# Minibinder design against a bacterial RiboL-PSP-HEPN domain-containing protein

Target sequence: MTTELLPNLLKRVGQAEKEAHGILSSHEASKSRIIFLEGLLRDIRSMPVDVETYFQESIKCLEVGCIRAGMVLAWSGLFEILAERLYADKEAEIRSLRPKWKFKDLAELKEQCPESQILDVGKEVGVIKKAHLKVLHGHLATRNQCAHPTVYLPSLNVGIGYVDELIAFTKLYISP

Starting binder: SEEARRRFAEFAAAELRRRGYSAEDIDDLLPLFLAVREPSPVLRSEPDFQELFAILEEFARENQ

Computed backbone of the complex, before any changes:
């Protein structure tokens, strides 16, 4: 398990079948989850300290069963990296493409403009890859389900997968 | 193993090409597919990728 980085995504067979066997294999699933969470903790150590803290707290939330909270924190860590890179590299282009947006700095941009629209302009100015934009909107939609008082109750496995995907995204967008 | 990783990457790239993804799109998507551990139900639940991940999962099962 811990040494099989690539095939893990591909070895999963239908979610319904896995759920049906969950009770009988709960001990082995717990071991796999612990090993998986340790892998996530190793992956975030290369990140800037502020962003690493968000993901550390996200993983801690998963460990104690606060799945939605963990997912929200992971999104915040990723979005911070995207927004920082976007502002640092393309502030002038953002202002040109969105002349009605009034902001003095990154904090005001994030406060006054919807995250979904910041993602869109990020693709328009060339920071966010075309192929990534749709996936990022999907992650944002999922974060919104976690943040609203709704009946969305993700499983631990869903939360782990979400956080893993967001860590992977963050690493692709961190400037060396 | 690294050989299994290489074979998966080659297969995934071929499937993306067959589905009309450009070389640029494949270069951007493949690192995500290779970096994601398990479980990854959110990425798997994206409408554009659901069938693709089912195919990729079958490939991995057959080529362990």
């Amino acid at each position: 398990m811990t040494t099989e980085l690539l095939p893990n995504l591909l070895k999963r067979v239908g979610q319904a079948e896995k759920e049906a066997h969950g009770i009988l294999s709960s001990h082995e699933a717990s071991k796999s989850r612990i090993i998986f969470l340790e892998g996530l903790l190793r992956d975030i150590r290369s990140m800037p300290v502020d962003v690493e803290t968000y993901f550390q707290e996200s993983i801690k939330c998963l460990e104690v069963g606060c799945i939605r909270a963990g997912m929200v924190l992971a999104w915040s860590g990723l979005f911070e990296i995207l927004a920082e890179r976007l502002y640092a590299d393309k502030e002038a282009e953002i202002r040109s493409l969105r002349p009605k947006w009034k902001f003095k700095d990154l904090a005001e941009l994030k406060e006054q403009c919807p995250e979904s629209q910041i993602l869109d302009v990020g693709k328009e100015v060339g920071v966010i890859k075309k192929a990534h934009l749709k996936v990022l909107h999907g992650h944002l939609a999922t974060r919104n389900q976690c943040a609203h008082p709704t009946v969305y109750l993700p499983s631990l496995n869903v939360g782990i997968g979400y956080v893993d995907e967001l860590i992977a995204f963050t690493k692709l967008y961190i400037s060396p | 193993s690294e050989e299994a990783r290489r074979r998966f990457a080659e297969f995934a790239a071929a499937e993306l090409r067959r589905r009309g993804y450009s070389a640029e799109d494949i270069d951007d998507l493949l690192p995500l597919f290779l970096a994601v551990r398990e479980p990854s139900p959110v990425l798997r639940s994206e409408p554009d990728f659901q069938e693709l991940f089912a195919i990729l999962e079958e490939f991995a099962r057959e080529n362990q």

All structures and changes in binding described here are computed, not measured.

## 1. Isoleucine in place of Pro39

Pro39 lies in a loop of the starting binder, which has no reliable placement on the target. For this mutation, predicted binding is lower. The variant cannot be placed reliably either, so contacts offer no explanation.

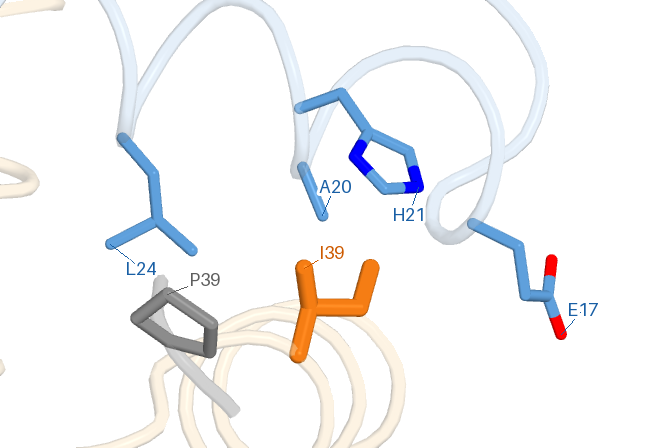
Isoleucine (orange) in place of Pro39 (gray), with target Glu17, Ala20, His21 and Leu24 in blue. These views use one predicted model apiece and draw its polar contacts as dashes; the text counts only contacts that most of the models share.

## 2. Phenylalanine in place of Arg37

Arg37 sits in the same binder loop, its partners equally uncertain. The variant's modelled interaction loses strength against the parent sequence. Its position remains unresolved, leaving the cause unknown.

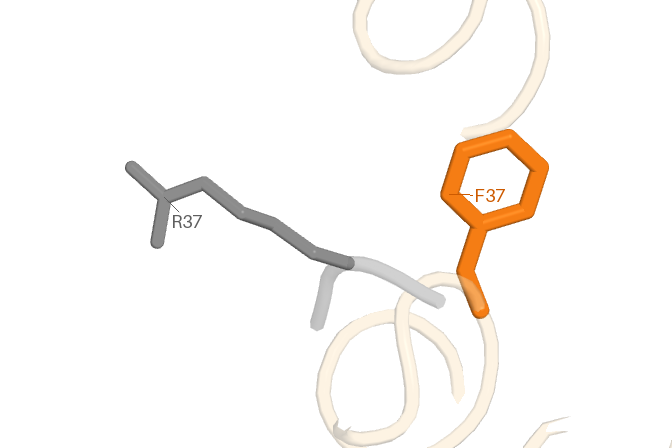
Phenylalanine in place of Arg37, with no target residue near enough to draw.

## 3. Valine in place of Glu51

Glu51, in the binder's fourth helix, has no assignable contacts. On this prediction, valine would make binding far stronger, and the variant becomes the parent sequence. The binder now adopts a defined pose, yet Val51 makes no consistent target contact. The effect may be indirect, perhaps through removal of a negative charge.

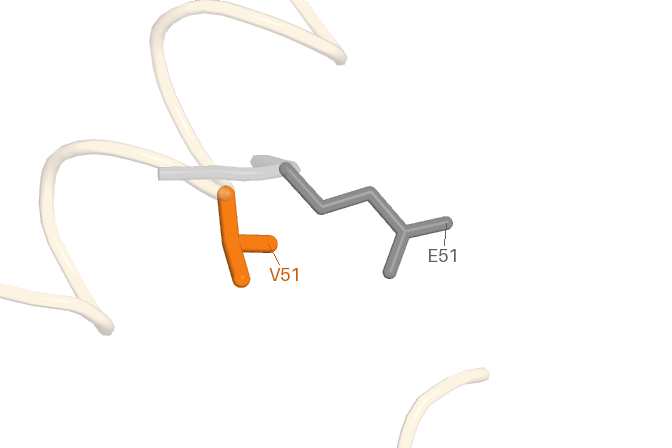
Valine in place of Glu51, with no target residue near enough to draw.

## 4. Glutamate in place of Asp25

Asp25, in the binder's second helix, forms a salt bridge with target Lys130. In our computational screen, glutamate is predicted to leave binding about unchanged, so the parent sequence stays. The pose shifts and Glu25 finds no lasting partner, suggesting that the bridge is dispensable.

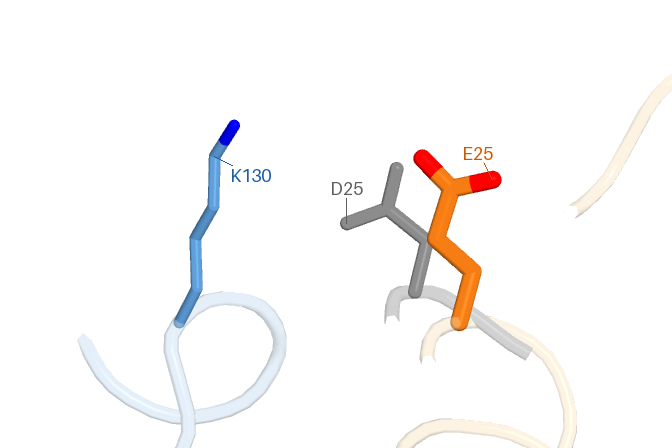
Glutamate in place of Asp25, with target Lys130.

## 5. Isoleucine in place of Asp25, valine in place of Leu43

Binder Asp25 pairs with target Lys130, while Leu43, in the binder's third helix, rests against target Val135 and Glu165. As modelled, this variant may well bind far less tightly than the parent sequence. No dependable pose remains. Valine may be too short to fill leucine's space, but the two mutations cannot be separated.

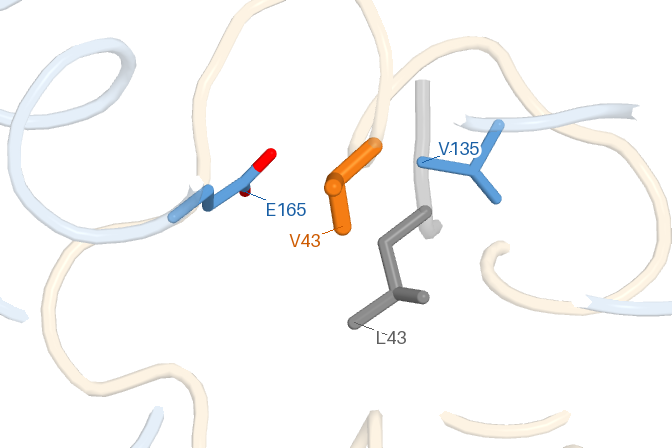
Valine in place of Leu43, with target Val135 and Glu165.

## 6. Tryptophan in place of both Asp25 and Glu57

The binder is altered at Asp25, the partner of target Lys130, and at Glu57, a fourth-helix residue without regular target contact. Its predicted grip is thereby greatly loosened. The binder no longer settles on a site. Either bulky ring, or the loss of two surface charges, could be responsible.

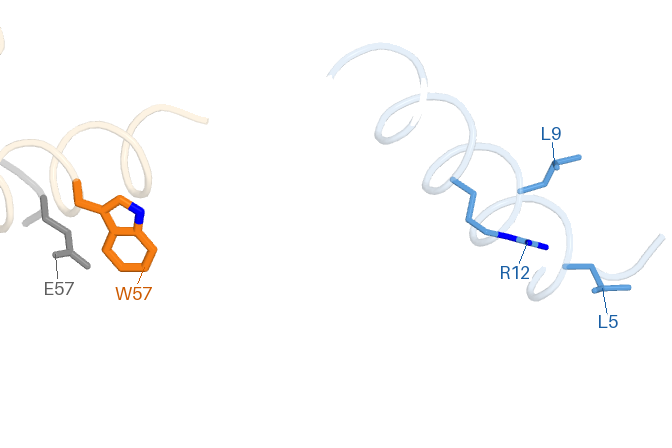
Tryptophan in place of Glu57, with target Leu5, Leu9 and Arg12.

## 7. Glutamate in place of Arg37

Binder Arg37 now forms salt bridges with target Asp43 and Asp164, plus a backbone hydrogen bond to the latter. For this charge reversal, computed binding is much lower. The placement becomes uncertain, probably because the two aspartates repel glutamate.

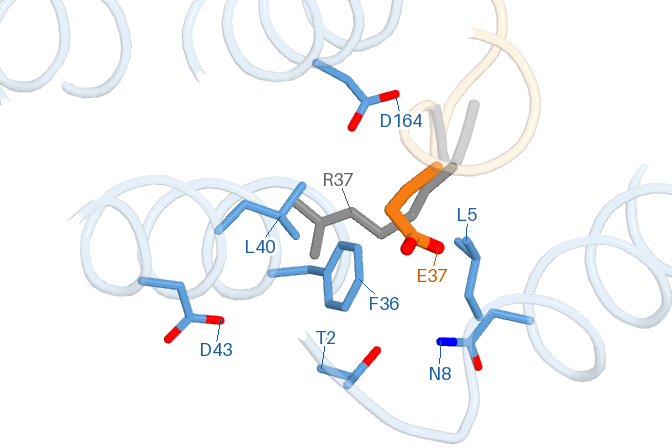
Glutamate in place of Arg37, with target residues including Phe36, Leu40, Asp43 and Asp164.

## 8. Phenylalanine in place of Leu43

Binder Leu43 lies against target Val135 and Glu165. The variant's predicted interaction loses strength against the parent sequence. In a shifted pose, Phe43 keeps only the Glu165 contact, although binder Leu32 reaches target His132. The rigid ring seems to fit less well than leucine.

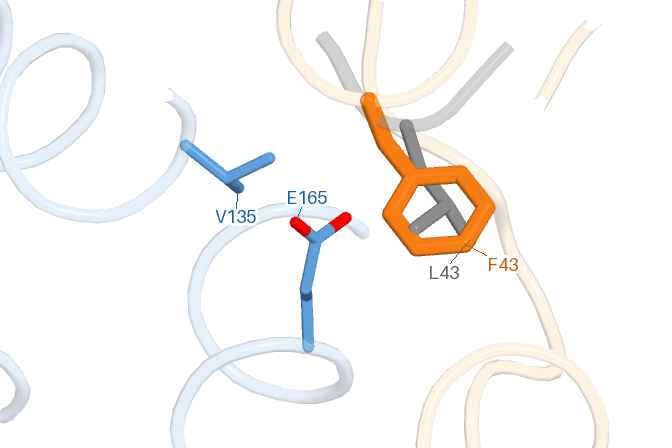
Phenylalanine in place of Leu43, with target Val135 and Glu165.

## 9. Glycine in place of Val42

Val42, in the binder's third helix, nestles against target Val135, Gly138 and His139. On this prediction, glycine would make binding far weaker. No clear pose survives, plausibly because glycine removes the nonpolar packing and makes the helix more flexible.

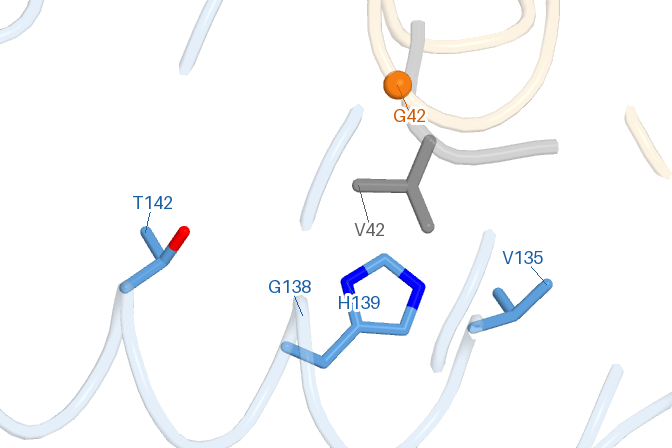
Glycine in place of Val42, with target Val135, Gly138, His139 and Thr142.

## 10. Histidine in place of Arg37

Binder Arg37 bridges to target Asp43 and Asp164. In our screen, histidine is predicted to strengthen binding, and it is carried forward. His37 gives up the salt bridges but packs against target Phe36 and Leu40, keeps the backbone hydrogen bond to Asp164 and adds another hydrogen bond to it. As the pose shifts, binder Leu32, Ala35 and Glu38 engage target His132, Ala168 and Arg33 respectively, while binder Glu46 leaves target Val135.

A ring that also hydrogen bonds may suit this partly nonpolar, partly acidic patch. Phenylalanine's ring cannot make that bond, though its test used an earlier parent sequence.

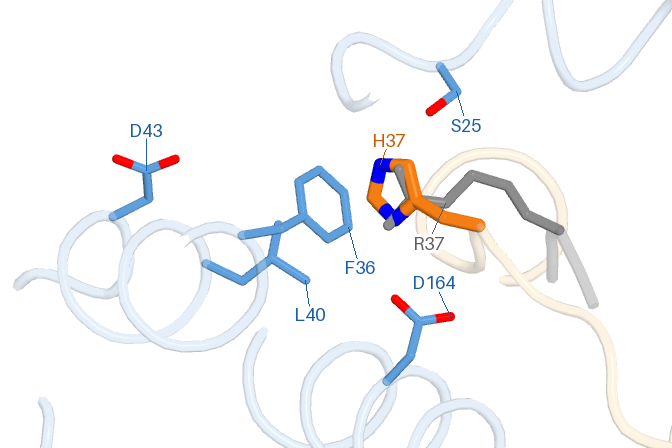
Histidine in place of Arg37, with target Ser25, Phe36, Leu40, Asp43 and Asp164.

## 11. Valine in place of Glu46

Glu46, in a binder loop, leans on target Lys134. Taken alone, the valine variant may well bind as tightly as the parent sequence in this prediction, and it is not kept. Val46 touches target Lys134 and Val135, and the pose moves. Binder His37 trades packing on target Leu40 for Asp164, and binder Glu38 reaches target Phe36, but contacts from binder Leu32 and Ala35 to target His132 and Ala168 lapse. Gains and losses appear to cancel.

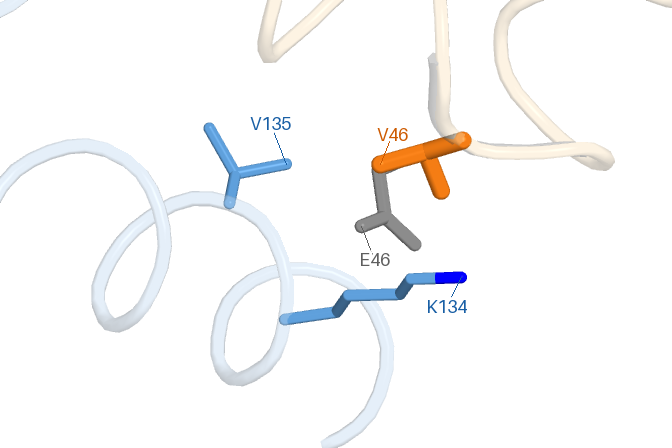
Valine in place of Glu46, with target Lys134 and Val135.

## 12. Valine in place of Glu46, arginine in place of Ala60

The binder is altered at Glu46, which touches target Lys134, and at Ala60, a fourth-helix residue with no stable target contact. Its predicted grip is thereby tightened, and both mutations enter the parent sequence. The pose shifts, with Val46 against target Lys134 and Arg60 lacking a steady partner. Since valine alone is neutral, arginine seems to supply the gain, at least alongside Val46, but the contacts do not show how.

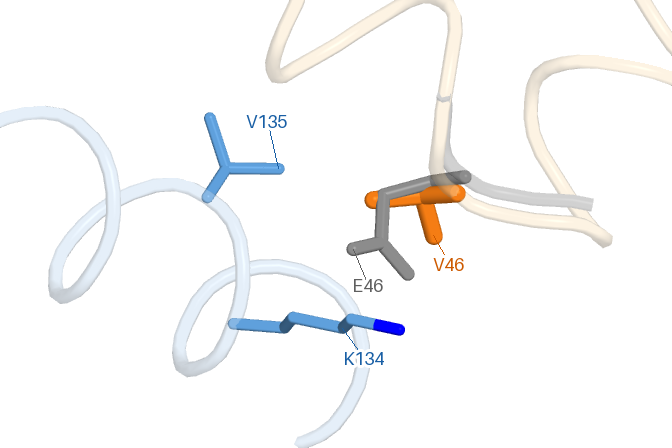
Valine in place of Glu46, with target Lys134 and Val135.

## 13. Isoleucine in place of Pro31

Pro31, in the binder's second helix, only grazes target Leu172. For isoleucine, predicted binding is much higher, and the mutation is kept. Ile31 packs against Leu172, and binder Ser40, Pro41 and Val42 gain contacts with target Gly161, Val158 and Tyr162 respectively. Binder Ala35 leaves target Ala168, and binder His37 loses one hydrogen bond to target Asp164. Isoleucine probably offers more nonpolar surface while restoring the backbone NH that a regular helix needs.

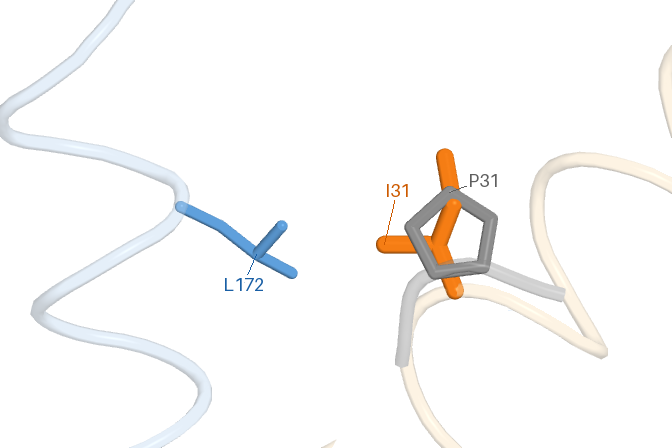
Isoleucine in place of Pro31, with target Leu172.

## 14. Aspartate in place of Glu38, threonine in place of Val42

Binder loop residue Glu38 makes a salt bridge with target Arg33 and a backbone hydrogen bond to target Asp164. Binder Val42 contacts target Val135, Gly138, His139 and Tyr162. In our screen, the pair is predicted to weaken binding sharply.

Asp38 keeps both interactions and touches target Ile160, but its charge sits close to that of Asp164. Thr42 loses the Tyr162 contact. Repulsion, a hydroxyl replacing a packed methyl group, or both could explain the loss.

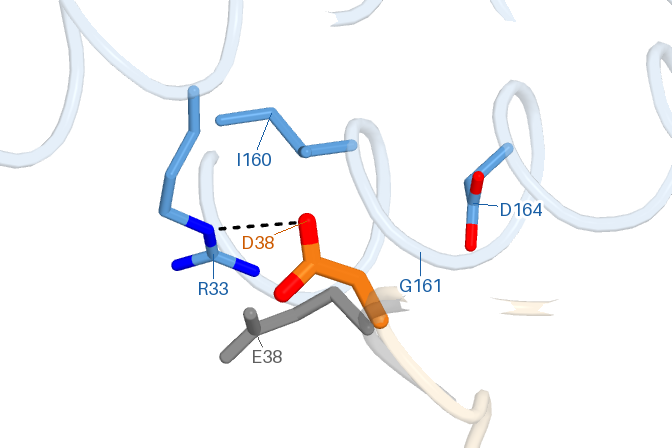
Aspartate in place of Glu38, with target Arg33, Ile160, Gly161 and Asp164.

## 15. Leucine in place of Ser40, phenylalanine in place of Pro41

Binder loop residue Ser40 touches target Gly161 and makes two hydrogen bonds to target Glu165. Pro41, in the binder's third helix, meets target Val158. As modelled, this variant may well bind far less tightly than the parent sequence.

Phe41 spreads over target Thr142, Val158 and Tyr162, and both it and binder Val42 gain backbone hydrogen bonds to Glu165. However, Leu40 merely brushes Glu165, and Val42 loses Tyr162. Serine's bonds may matter more than the added packing, though neither mutation is tested alone.

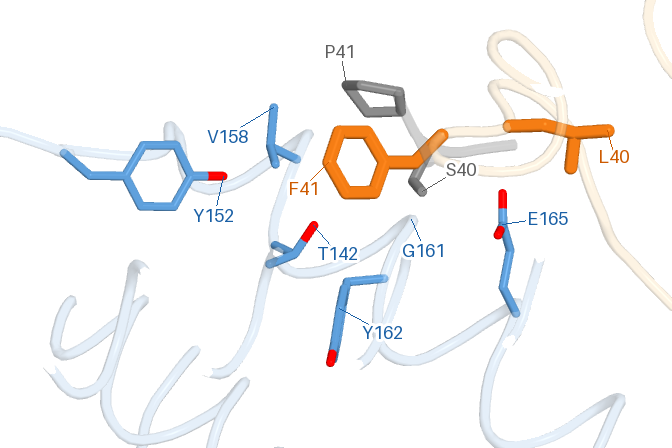
Leucine in place of Ser40 and phenylalanine in place of Pro41, with target Thr142, Tyr152, Val158, Gly161, Tyr162 and Glu165.

## 16. Glutamine in place of Asp28, histidine in place of Pro39

Asp28, in the binder's second helix, touches target Lys129 and makes a backbone hydrogen bond to target His132. Binder Pro39 just skims target Glu165. With both altered, the computed grip is greatly loosened. The variant has no trustworthy pose. Losing an acid near lysine or losing proline's loop rigidity might be the cause.

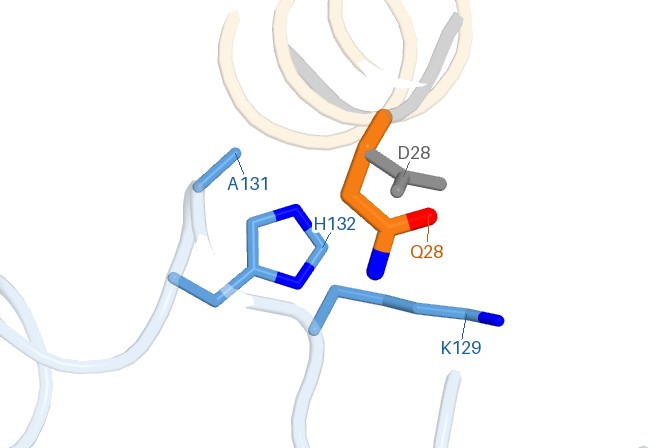
Glutamine in place of Asp28, with target Lys129, Ala131 and His132.

## 17. Asparagine in place of Val42

Binder Val42 sits among target Val135, Gly138, His139 and Tyr162. For asparagine, predicted binding is lower. Asn42 hydrogen bonds to target His139, Thr142 and the Gly138 backbone, but leaves Val135 and Tyr162. Binder Ser40 and Pro41 also lose packing. The new polar bonds apparently do not repay the lost nonpolar fit.

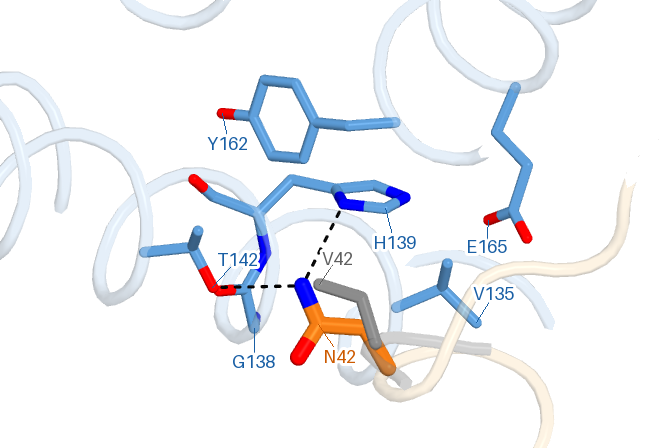
Asparagine in place of Val42, with target Val135, Gly138, His139, Thr142, Tyr162 and Glu165.

## 18. Lysine in place of Leu43

Binder Leu43 packs against target Val135 and Glu165. The variant's modelled interaction loses much of its strength against the parent sequence. Its placement is no longer credible. Although lysine could in principle pair with Glu165, the surface at Val135 seems to need leucine's nonpolar shape.

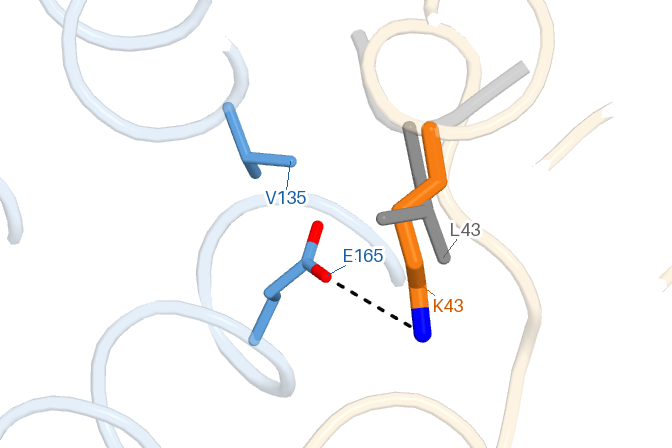
Lysine in place of Leu43, with target Val135 and Glu165.

## What this target wants from a binder

The best design overall: SEEARRRFAEFAAAELRRRGYSAEDIDDLLILFLAVHEPSPVLRSVPDFQVLFAILEEFRRENQ

It carries isoleucine in place of Pro31, histidine in place of Arg37, valine in place of both Glu46 and Glu51, and arginine in place of Ala60. It has a confidently modelled interface and is predicted to bind far more strongly than the starting binder.

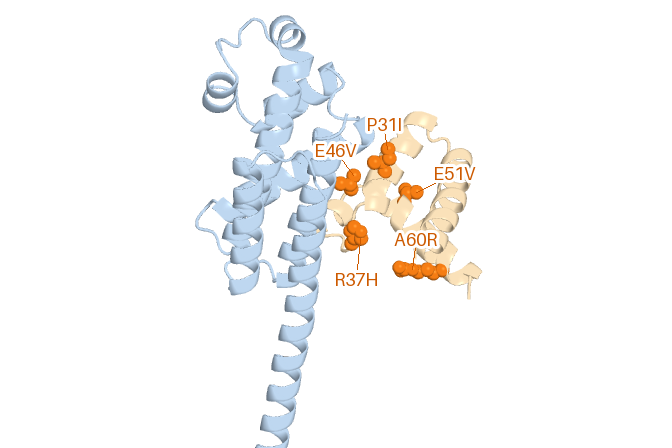
The final complex, with the target pale blue, the binder pale orange and the mutated side chains as orange spheres.

The predictions favor nonpolar cover over target Val135, supplied by binder Leu32, Val42, Leu43, Val46 and Phe49, with binder Ile31 against target Leu172. Fit appears especially important at binder positions 42 and 43, where valine and leucine outperform every replacement tried.

In the binder's central loop, they favor His37 against target Phe36 and Leu40, Glu38 paired with target Arg33, and a small Ser40 hydrogen bonded to target Glu165. They also favor binder Val51 and Arg60, for reasons that contacts leave unexplained, while the salt bridge from binder Asp25 appears optional.

They disfavor an acid at binder position 37, glycine or asparagine at 42, and phenylalanine or lysine at 43. The paired changes at 25 and 43, 25 and 57, 38 and 42, 40 and 41, and 28 and 39 also fare badly, without showing which member is responsible.